The target is the gamma-butyrobetaine hydroxylase-like N-terminal domain-containing protein from a Planctomycetaceae bacterium.

Target sequence: MPVDVPSRIRFLTEDSLLCLDWSDGQSLQIPFRALRQLCPCASCVSETTGQRVLDPDSVPTDIHPTNVSHTGSYALKIIWSDGHDTGLFTWEYLNEIGKAIEQLENDDAD

Starting minibinder sequence: QFTKKSLIEILKAAYKKGPNETLLSHIMYEKDGIYYLILYYYVYEYDKKGNKRYYLMIYRYTLDKGDITIDIKKIPLN

In silico complex, binder last:
């Protein structure tokens, strides 16, 4: 199921949050560190096993984007403060991450 | 922190073509300490039936006090 392009994307540096709004009213927030820990590139996820090879504790607590851009009409490219520059995040993957975080926060409220 | 250089790099990257997109125009300006980069693309995608669908894609990057916002419009043309 394809997820449409967001209508607004905000990189909030002081809050360390990526905020995504879709035209249907959906809004999701992803902490920068969580986003970096979930980078989908071949250096972070094994192409052979599909398992995450990136050690999440190796990601600095103050990790942040140093640059960003859209890539085609389907993805966001992020260049990170640790020098990592191979991350392409599709709108579908960003939606998936944001929903998963929202679900975890709801579960913790129980 | 994002800076004015961030927008220049975004503009440079916009000239790297994708196979299904064409950069039509850009506007870059500053007003009251806020920097803007607006990119206009002609884009096509294939729908589930294999038909080409054409869009005007408008990306407005706004840099304000170190934060970037991207406002995106996808306007069908056919």
């Amino acid at each position: 199921m394809p997820v449409d392009v967001p209508s607004r994307i905000r990189f909030l540096t002081e809050d360390s949050l990526l905020c995504l709004d879709w035209s249907d009213g959906q809004s999701l927030q992803i902490p920068f560190r969580a986003l970096r820990q979930l980078c989908p590139c071949a250096s972070c996820v094994s192409e052979t096993t599909g398992q995450r090879v990136l050690d999440p504790d190796s990601v600095p607590t103050d990790i942040h984007p140093t640059n960003v851009s859209h890539t085609g009409s389907y993805a966001l490219k992020i260049i990170w403060s640790d020098g990592h520059d191979t991350g392409l995040f599709t709108w579908e993957y960003l939606n998936e991450i944001g929903k998963a975080i929202e679900q975890l926060e709801n579960d913790d409220a129980d | 922190q994002f800076t004015k250089k961030s927008l220049i790099e975004i503009l440079k990257a916009a000239y790297k073509k994708g196979p299904n997109e064409t950069l039509l125009s850009h506007i870059m300006y500053e007003k009251d300490g806020i920097y803007y980069l607006i990119l206009y693309y002609y884009v096509y995608e294939y729908d589930k039936k294999g038909n080409k669908r054409y869009y005007l894609m408008i990306y407005r990057y706004t840099l304000d006090k170190g934060d970037i916002t991207i406002d995106i419009k996808k306007i069908p043309l056919n």

All structures and outcomes here are computed predictions, not measurements, and real binding may differ.

## Variant 1: Glu30

Mutating Glu30 to Arg, in the binder's first strand, left predicted binding essentially unchanged. Neither side chain held a contact with the target, which may explain why reversing the charge mattered so little. The starting design remained the incumbent.

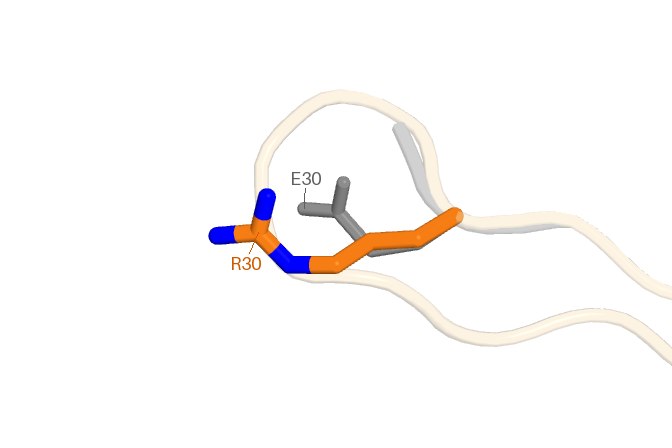
Glu30 to Arg, with no target residue near enough to draw; close-ups show old side chains in gray, new ones in orange and target residues in blue. Each close-up shows one of several predicted models, with close polar atoms joined by dashes; the description keeps to bonds found in a majority of the models.

## Variant 2: Ile8 and Glu21

With Ile8 to Leu in the helix and Glu21 to Gln in the first strand, the binder was predicted to bind about as tightly. Position 8 stayed out of the interface. Gln21 rested against target Gly72, which Glu21 had only grazed, and binder Asn20 gained a hydrogen bond to target Ser73. These additions brought no evident benefit, and neither mutation was kept.

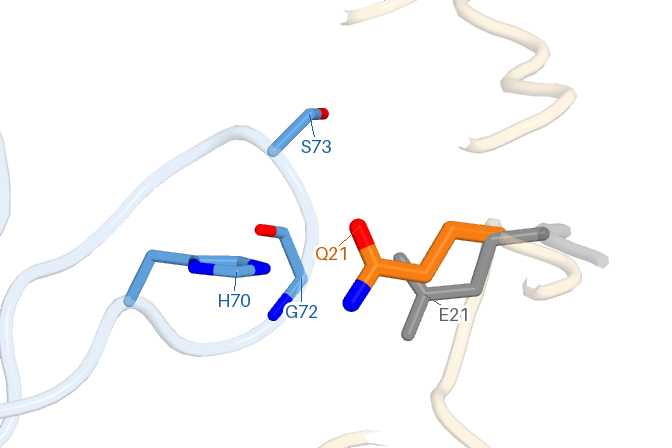
Glu21 to Gln, beside target His70, Gly72 and Ser73.

## Variant 3: Leu39 and Tyr61

Leu39 to Ala in the second strand and Tyr61 to Asn in the third made little difference to predicted binding and were not retained. Leu39 had only skimmed target His70, but Tyr61 had packed against target Ser69 and His70 and hydrogen-bonded to the latter. Neither replacement held a contact. New hydrogen bonds from binder Lys17 and Glu21 to the target backbone at His70 and Gly72 may have compensated.

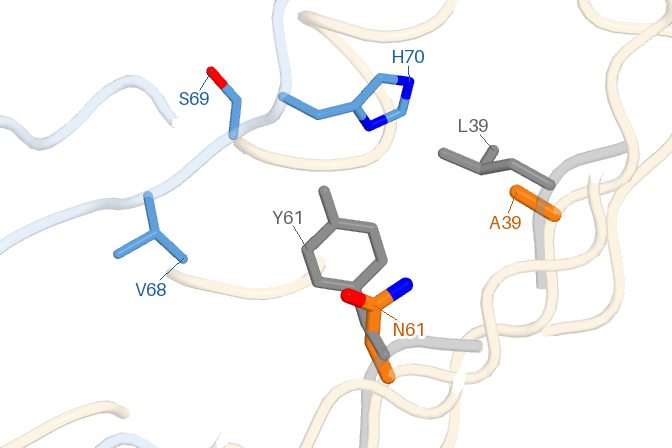
Tyr61 to Asn and Leu39 to Ala, with target Val68, Ser69 and His70.

## Variant 4: Val43 and Ile70

A variant combining Val43 to Ser in the second strand with Ile70 to Trp in the fourth was predicted to bind more weakly and was dropped. Ser43 lost a faint contact with target Ser73. Trp70 preserved the backbone pairing with target Ile9 and reached further, to residues including Phe11, Val68 and Leu76. However, binder Phe2 lost target Thr66 and Asn67, so the bulky ring may have disturbed neighbouring packing.

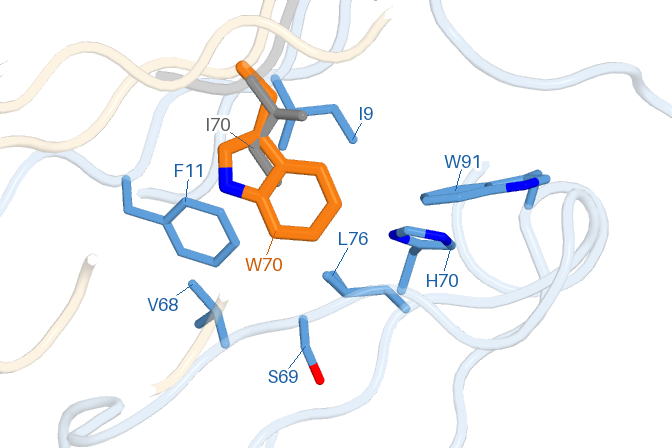
Ile70 to Trp, among target residues including Ile9, Phe11, Val68 and Leu76.

## Variant 5: Tyr59 and Ile72

Tyr59 to Thr in the third strand, with Ile72 to His in the fourth, greatly weakened predicted binding, so the incumbent stood. The short threonine lost the tyrosine's packing against target His70 and its hydrogen bond to the Gly72 backbone. His72 still met target Val5 and Ser7 but no longer packed against Ile9. Either loss could have been responsible.

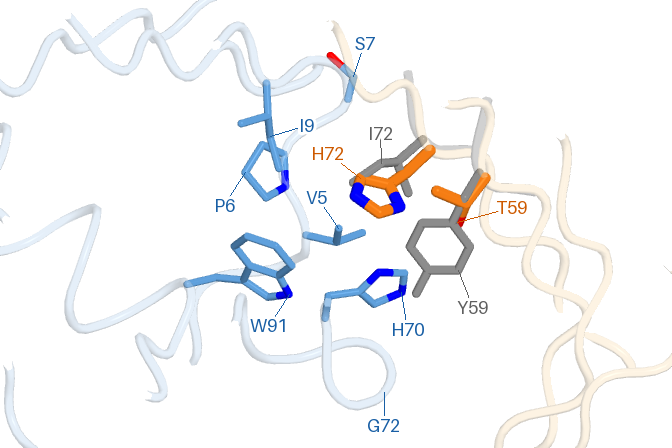
Ile72 to His and Tyr59 to Thr, with target Val5, Ser7, Ile9, His70 and Gly72.

## Variant 6: Tyr61 and Ile72

When Tyr61 to Asn was paired with Ile72 to Asn, the binder was predicted to bind far more weakly, and both were discarded. Asn61 only brushed target His70. Asn72 gained a hydrogen bond to the backbone of target Pro6 but lost Ile9. Since Asn61 had been tolerated in variant 3, albeit alongside Ala39, the loss of hydrophobic character at 72 seemed the likelier cause.

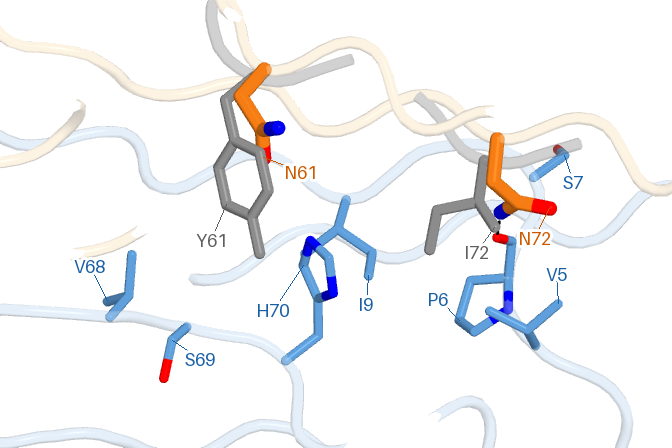
Ile72 to Asn and Tyr61 to Asn, with target Val5, Pro6, Ile9 and His70.

## Variant 7: Tyr61 and Ile68

Tyr61 to Arg plus Ile68 to Glu, in the fourth strand, gave a variant predicted to bind far more weakly, which was set aside. Ile68 had paired with the backbone of target Phe11 and packed against Val68. Burying a charge there could be costly, but the variant could not be placed reliably on the target, so its contacts offered no explanation.

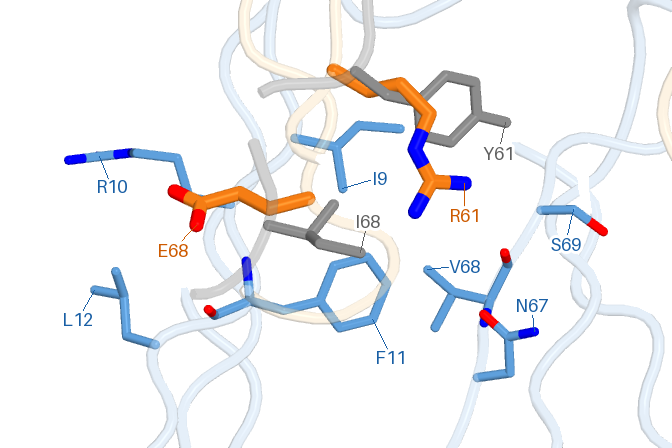
Tyr61 to Arg and Ile68 to Glu, laid onto the incumbent's pose near target Phe11, Val68 and Ser69.

## Variant 8: Asp67 and Ile68

The fourth-strand mutations Asp67 to Leu and Ile68 to Tyr weakened predicted binding and were not kept. Leucine could not replace the aspartate's hydrogen bonds to target Thr13. Tyr68 added packing against target Phe11 and a hydrogen bond to the Val68 backbone, but binder Ile70 lost its packing against target Ile9. The losses apparently outweighed the gains.

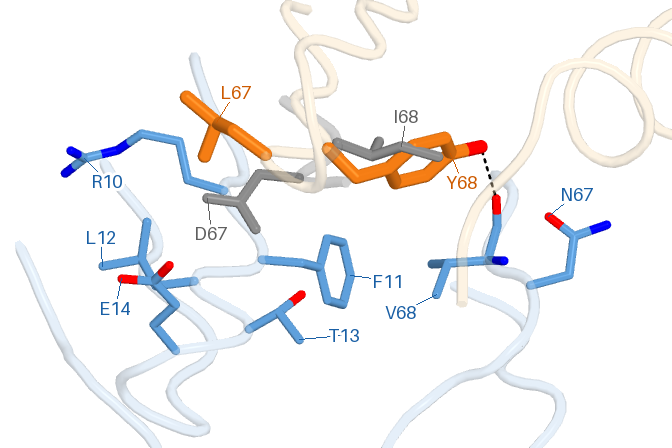
Ile68 to Tyr and Asp67 to Leu, with target Phe11, Leu12, Thr13 and Val68.

## Variant 9: Gly18

With Gly18 to Pro, in the loop after the helix, the binder was predicted to bind more tightly and became the incumbent. Glycine had made no lasting contact, whereas proline lay against target Gly72. Binder Glu21 also settled against that glycine and hydrogen-bonded to target Ser73, while binder Glu45 and Ile10 gave up contacts. Proline's restricted backbone may have steadied the loop in a useful shape.

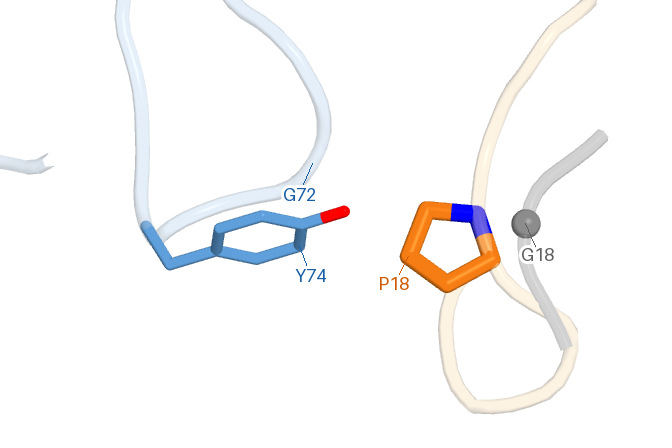
Gly18 to Pro, beside target Gly72 and Tyr74.

## Variant 10: Ala13

Ala13 to Ser, in the helix, had no appreciable effect on predicted binding and was not adopted. Both small side chains merely grazed target Ser69, and the added hydroxyl found no steady partner on the target.

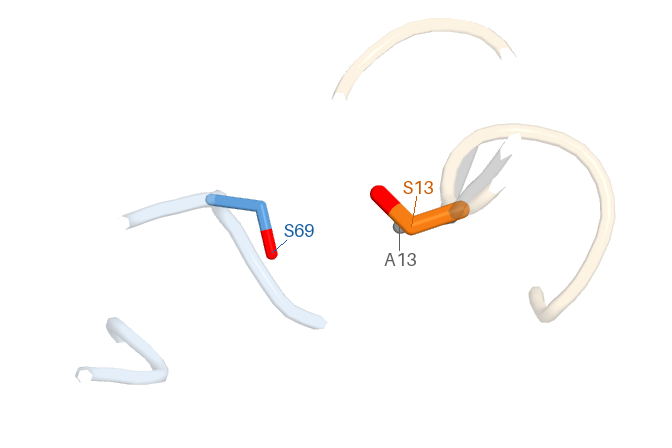
Ala13 to Ser, beside target Ser69.

## Variant 11: Ser6 and Glu30

Ser6 to Asn in the helix, together with Glu30 to Arg, produced a design predicted to bind more tightly, and both were carried forward. Ser6 had scarcely reached target Thr66 and Asn67. The longer amide hydrogen-bonded to the former's backbone and to the latter, although binder Phe2 lost target Thr66. Arg30 made no contact and had been neutral alone, so Asn6 probably supplied the gain.

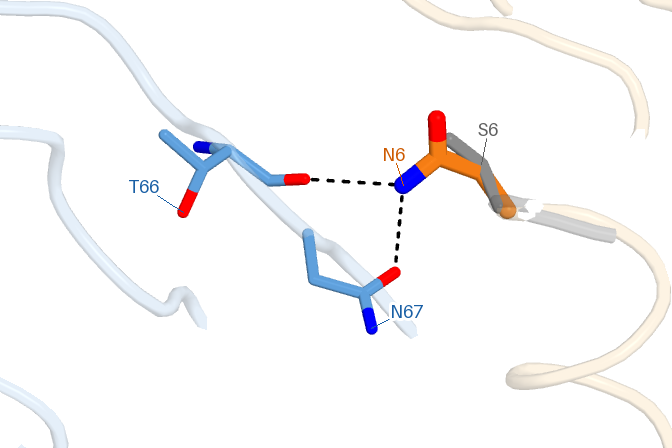
Ser6 to Asn, with target Thr66 and Asn67.

## Variant 12: Ala13 and Lys74

After Ala13 to Asn and the fourth-strand mutation Lys74 to His, the binder was predicted to bind more weakly, leaving the incumbent in place. Asn13 lost a marginal contact with target Ser69. Lys74 had formed a salt bridge with target Asp4 and packed against Val5, whereas the shorter, mostly neutral histidine met target Met1 instead. That exchange was a plausible cause, though it was not tested alone.

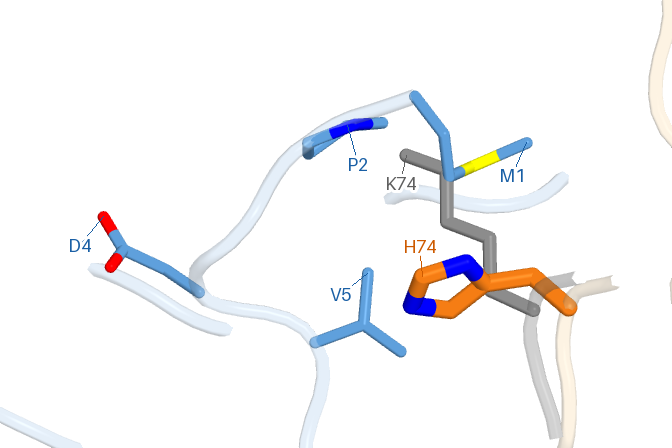
Lys74 to His, with target Met1, Pro2, Asp4 and Val5.

## Variant 13: Ile10 and Ile72

Ile10 to Tyr in the helix and Ile72 to Lys sharply weakened predicted binding and were rejected. Ile10 had lightly touched target Asn67 through Ser69, while Ile72 had packed against target Val5 and paired with Ser7. Neither replacement held a contact, and the binder took a different pose. This fitted a hydrophobic preference at 72, though the bulk of Tyr10 could also have contributed.

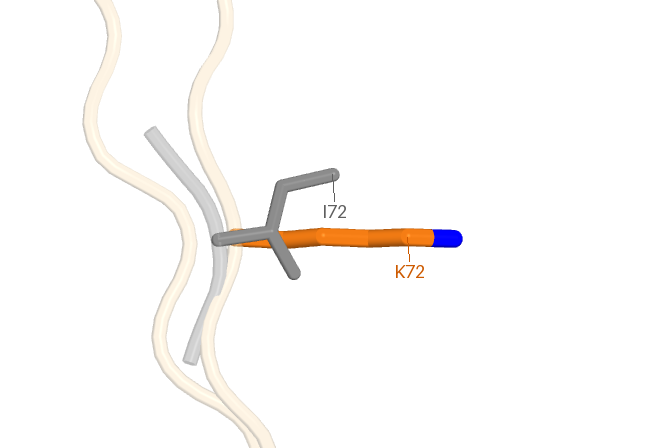
Ile72 to Lys, with the old binder laid onto the new pose and no target residue near enough to draw.

## Variant 14: Thr22 and Arg60

Carrying Thr22 to Glu in the first strand and Arg60 to Glu in the third, this variant was predicted to bind more tightly and replaced the incumbent. Neither glutamate contacted the target steadily. Arg60 had sat close to target Arg8, so relief of charge repulsion was a reasonable explanation, but the two mutations were not separated.

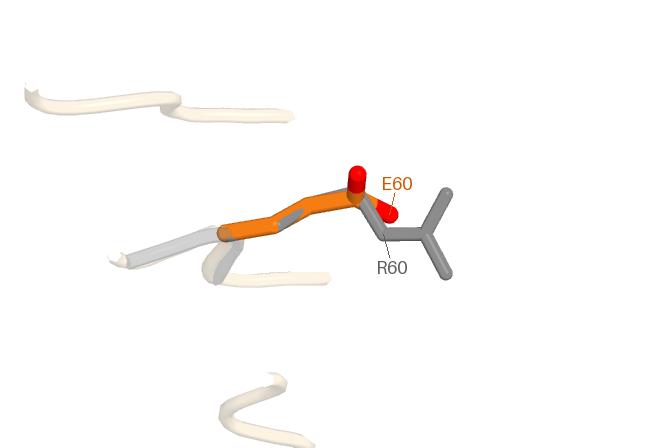
Arg60 to Glu, with no target residue within drawing range.

## Variant 15: Leu63

Predicted binding stayed level with Leu63 to Ile, in the third strand, so leucine was retained. Neither isomer engaged the target. Elsewhere, binder Ile10 gained packing against target Ser69, while binder Phe2 lost target Pro65.

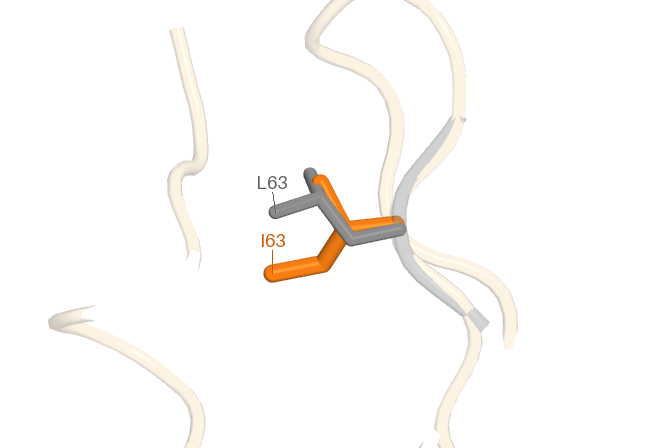
Leu63 to Ile, with no target residue close enough to show.

## Variant 16: Gln1 and Asp71

Gln1 to Asn at the N-terminus and Asp71 to Tyr in the fourth strand left predicted binding much as it was, and neither was kept. Position 1 still only brushed target Thr13. Tyr71 traded a salt bridge with target Arg8 for packing against the same residue, suggesting that an aromatic ring could stand in for the acid.

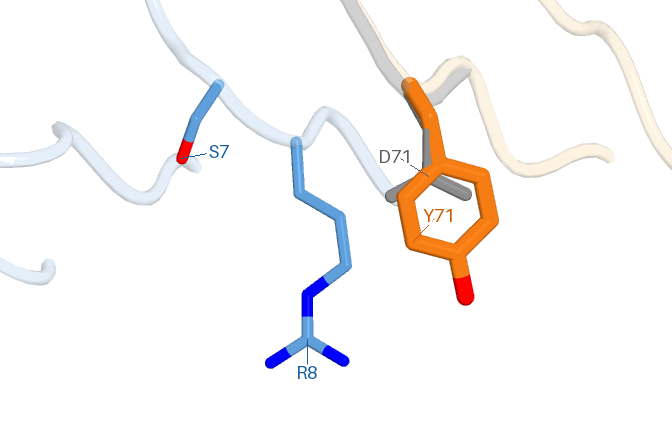
Asp71 to Tyr, with target Ser7 and Arg8.

## Variant 17: Leu39 and Gly66

With Leu39 to Arg and the loop mutation Gly66 to Pro, the binder was predicted to bind far more weakly, and the incumbent held. Arg39 only skimmed target Ser69 and His70, while Pro66 kept the backbone hydrogen bond to target Thr13 and added packing. These local contacts did not explain the drop. Binder Phe2 and Asn6 lost contacts with target Asn67, and binder Pro18 with target Gly72, hinting at a wider shift.

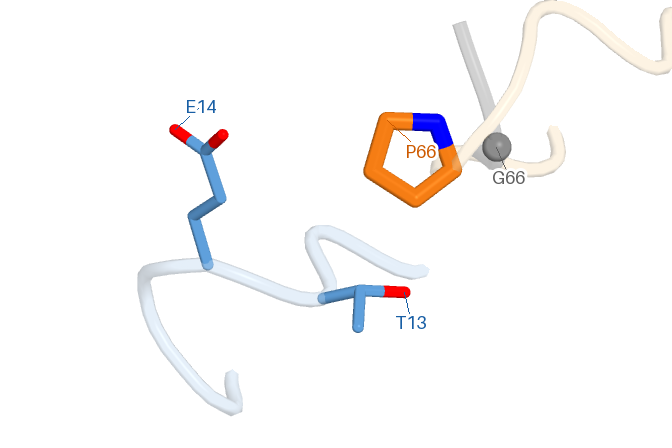
Gly66 to Pro, beside target Thr13 and Glu14.

## Variant 18: Tyr59 and Asp67

Tyr59 to Leu with Asp67 to Phe yielded a variant predicted to bind much more weakly, which was discarded. Leu59 still packed against target His70 but could not hydrogen-bond to the Gly72 backbone. Phe67 lay along target Leu12 through Glu14 without the aspartate's bonds to Thr13. Nonpolar contact seemed a poor substitute for hydrogen bonding at one or both sites.

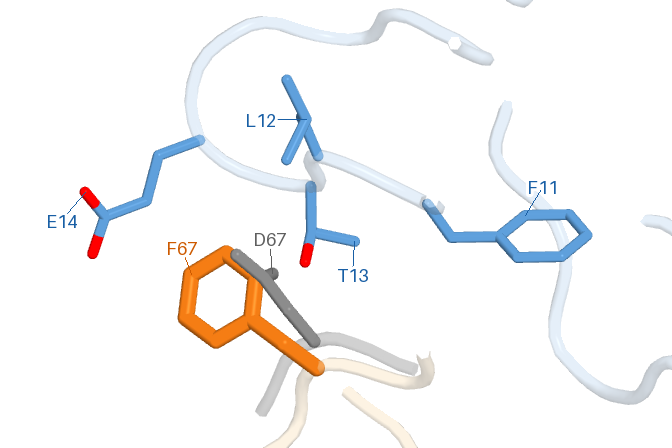
Asp67 to Phe, with target Phe11, Leu12, Thr13 and Glu14.

## Variant 19: Pro18 and Ile68

Pro18 to Leu and Ile68 to Leu together weakened predicted binding and were not adopted. Leu18 hardly reached target Gly72. Leu68 kept target Phe11 but lost Val68, and binder Asp67 lost a hydrogen bond to target Thr13. Both mutations preserved nonpolar character, so shape probably mattered at one or both positions.

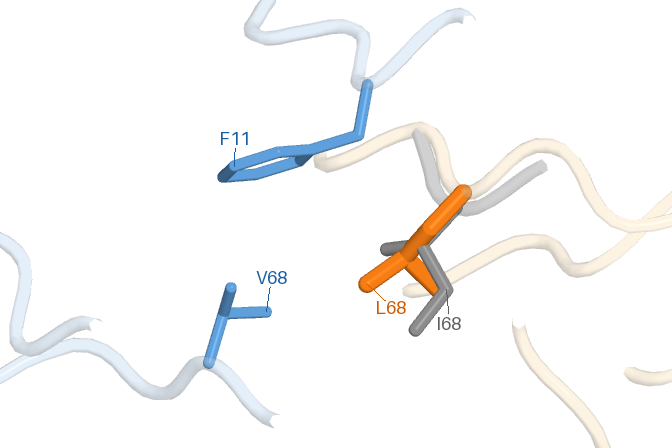
Ile68 to Leu, with target Phe11 and Val68.

## The final design and what the predictions favor

The best design was variant 14, predicted to bind far more tightly than the start, with a confidently modelled interface. It carried Ser6 to Asn, Gly18 to Pro, Thr22 to Glu, Glu30 to Arg and Arg60 to Glu.

Final sequence: QFTKKNLIEILKAAYKKPPNEELLSHIMYRKDGIYYLILYYYVYEYDKKGNKRYYLMIYEYTLDKGDITIDIKKIPLN

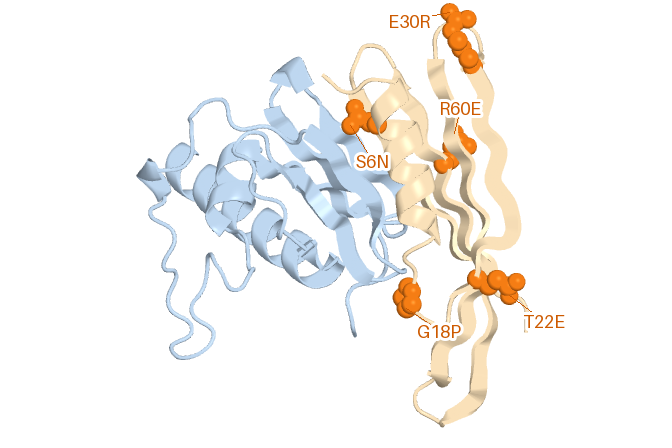
The final complex, with the target in pale blue, the binder in pale orange and side chains that differ from the start as orange spheres.

The predictions favor a binder strand that pairs with the target backbone at Phe11, Ile9 and Ser7, with isoleucines at 68, 70 and 72 covering the adjacent hydrophobic surface. Binder Phe2 extends that packing. Around it, they favor hydrogen-bonding side chains: Asp67 for target Thr13, Asn6 for target Thr66 and Asn67, Tyr59 for target Gly72, and Glu21 for target Ser73. Proline suits loop position 18. Binder Tyr41, Tyr59 and Tyr61 surround target His70, although Tyr61 was replaceable in one combination.

Mostly on the evidence of paired mutations, the predictions also favor keeping Lys74 and avoiding positive charge near target Arg8. They disfavor polar or charged residues at 72, nonpolar replacements at 67, and large aromatics at 68 or 70, even where these add contacts.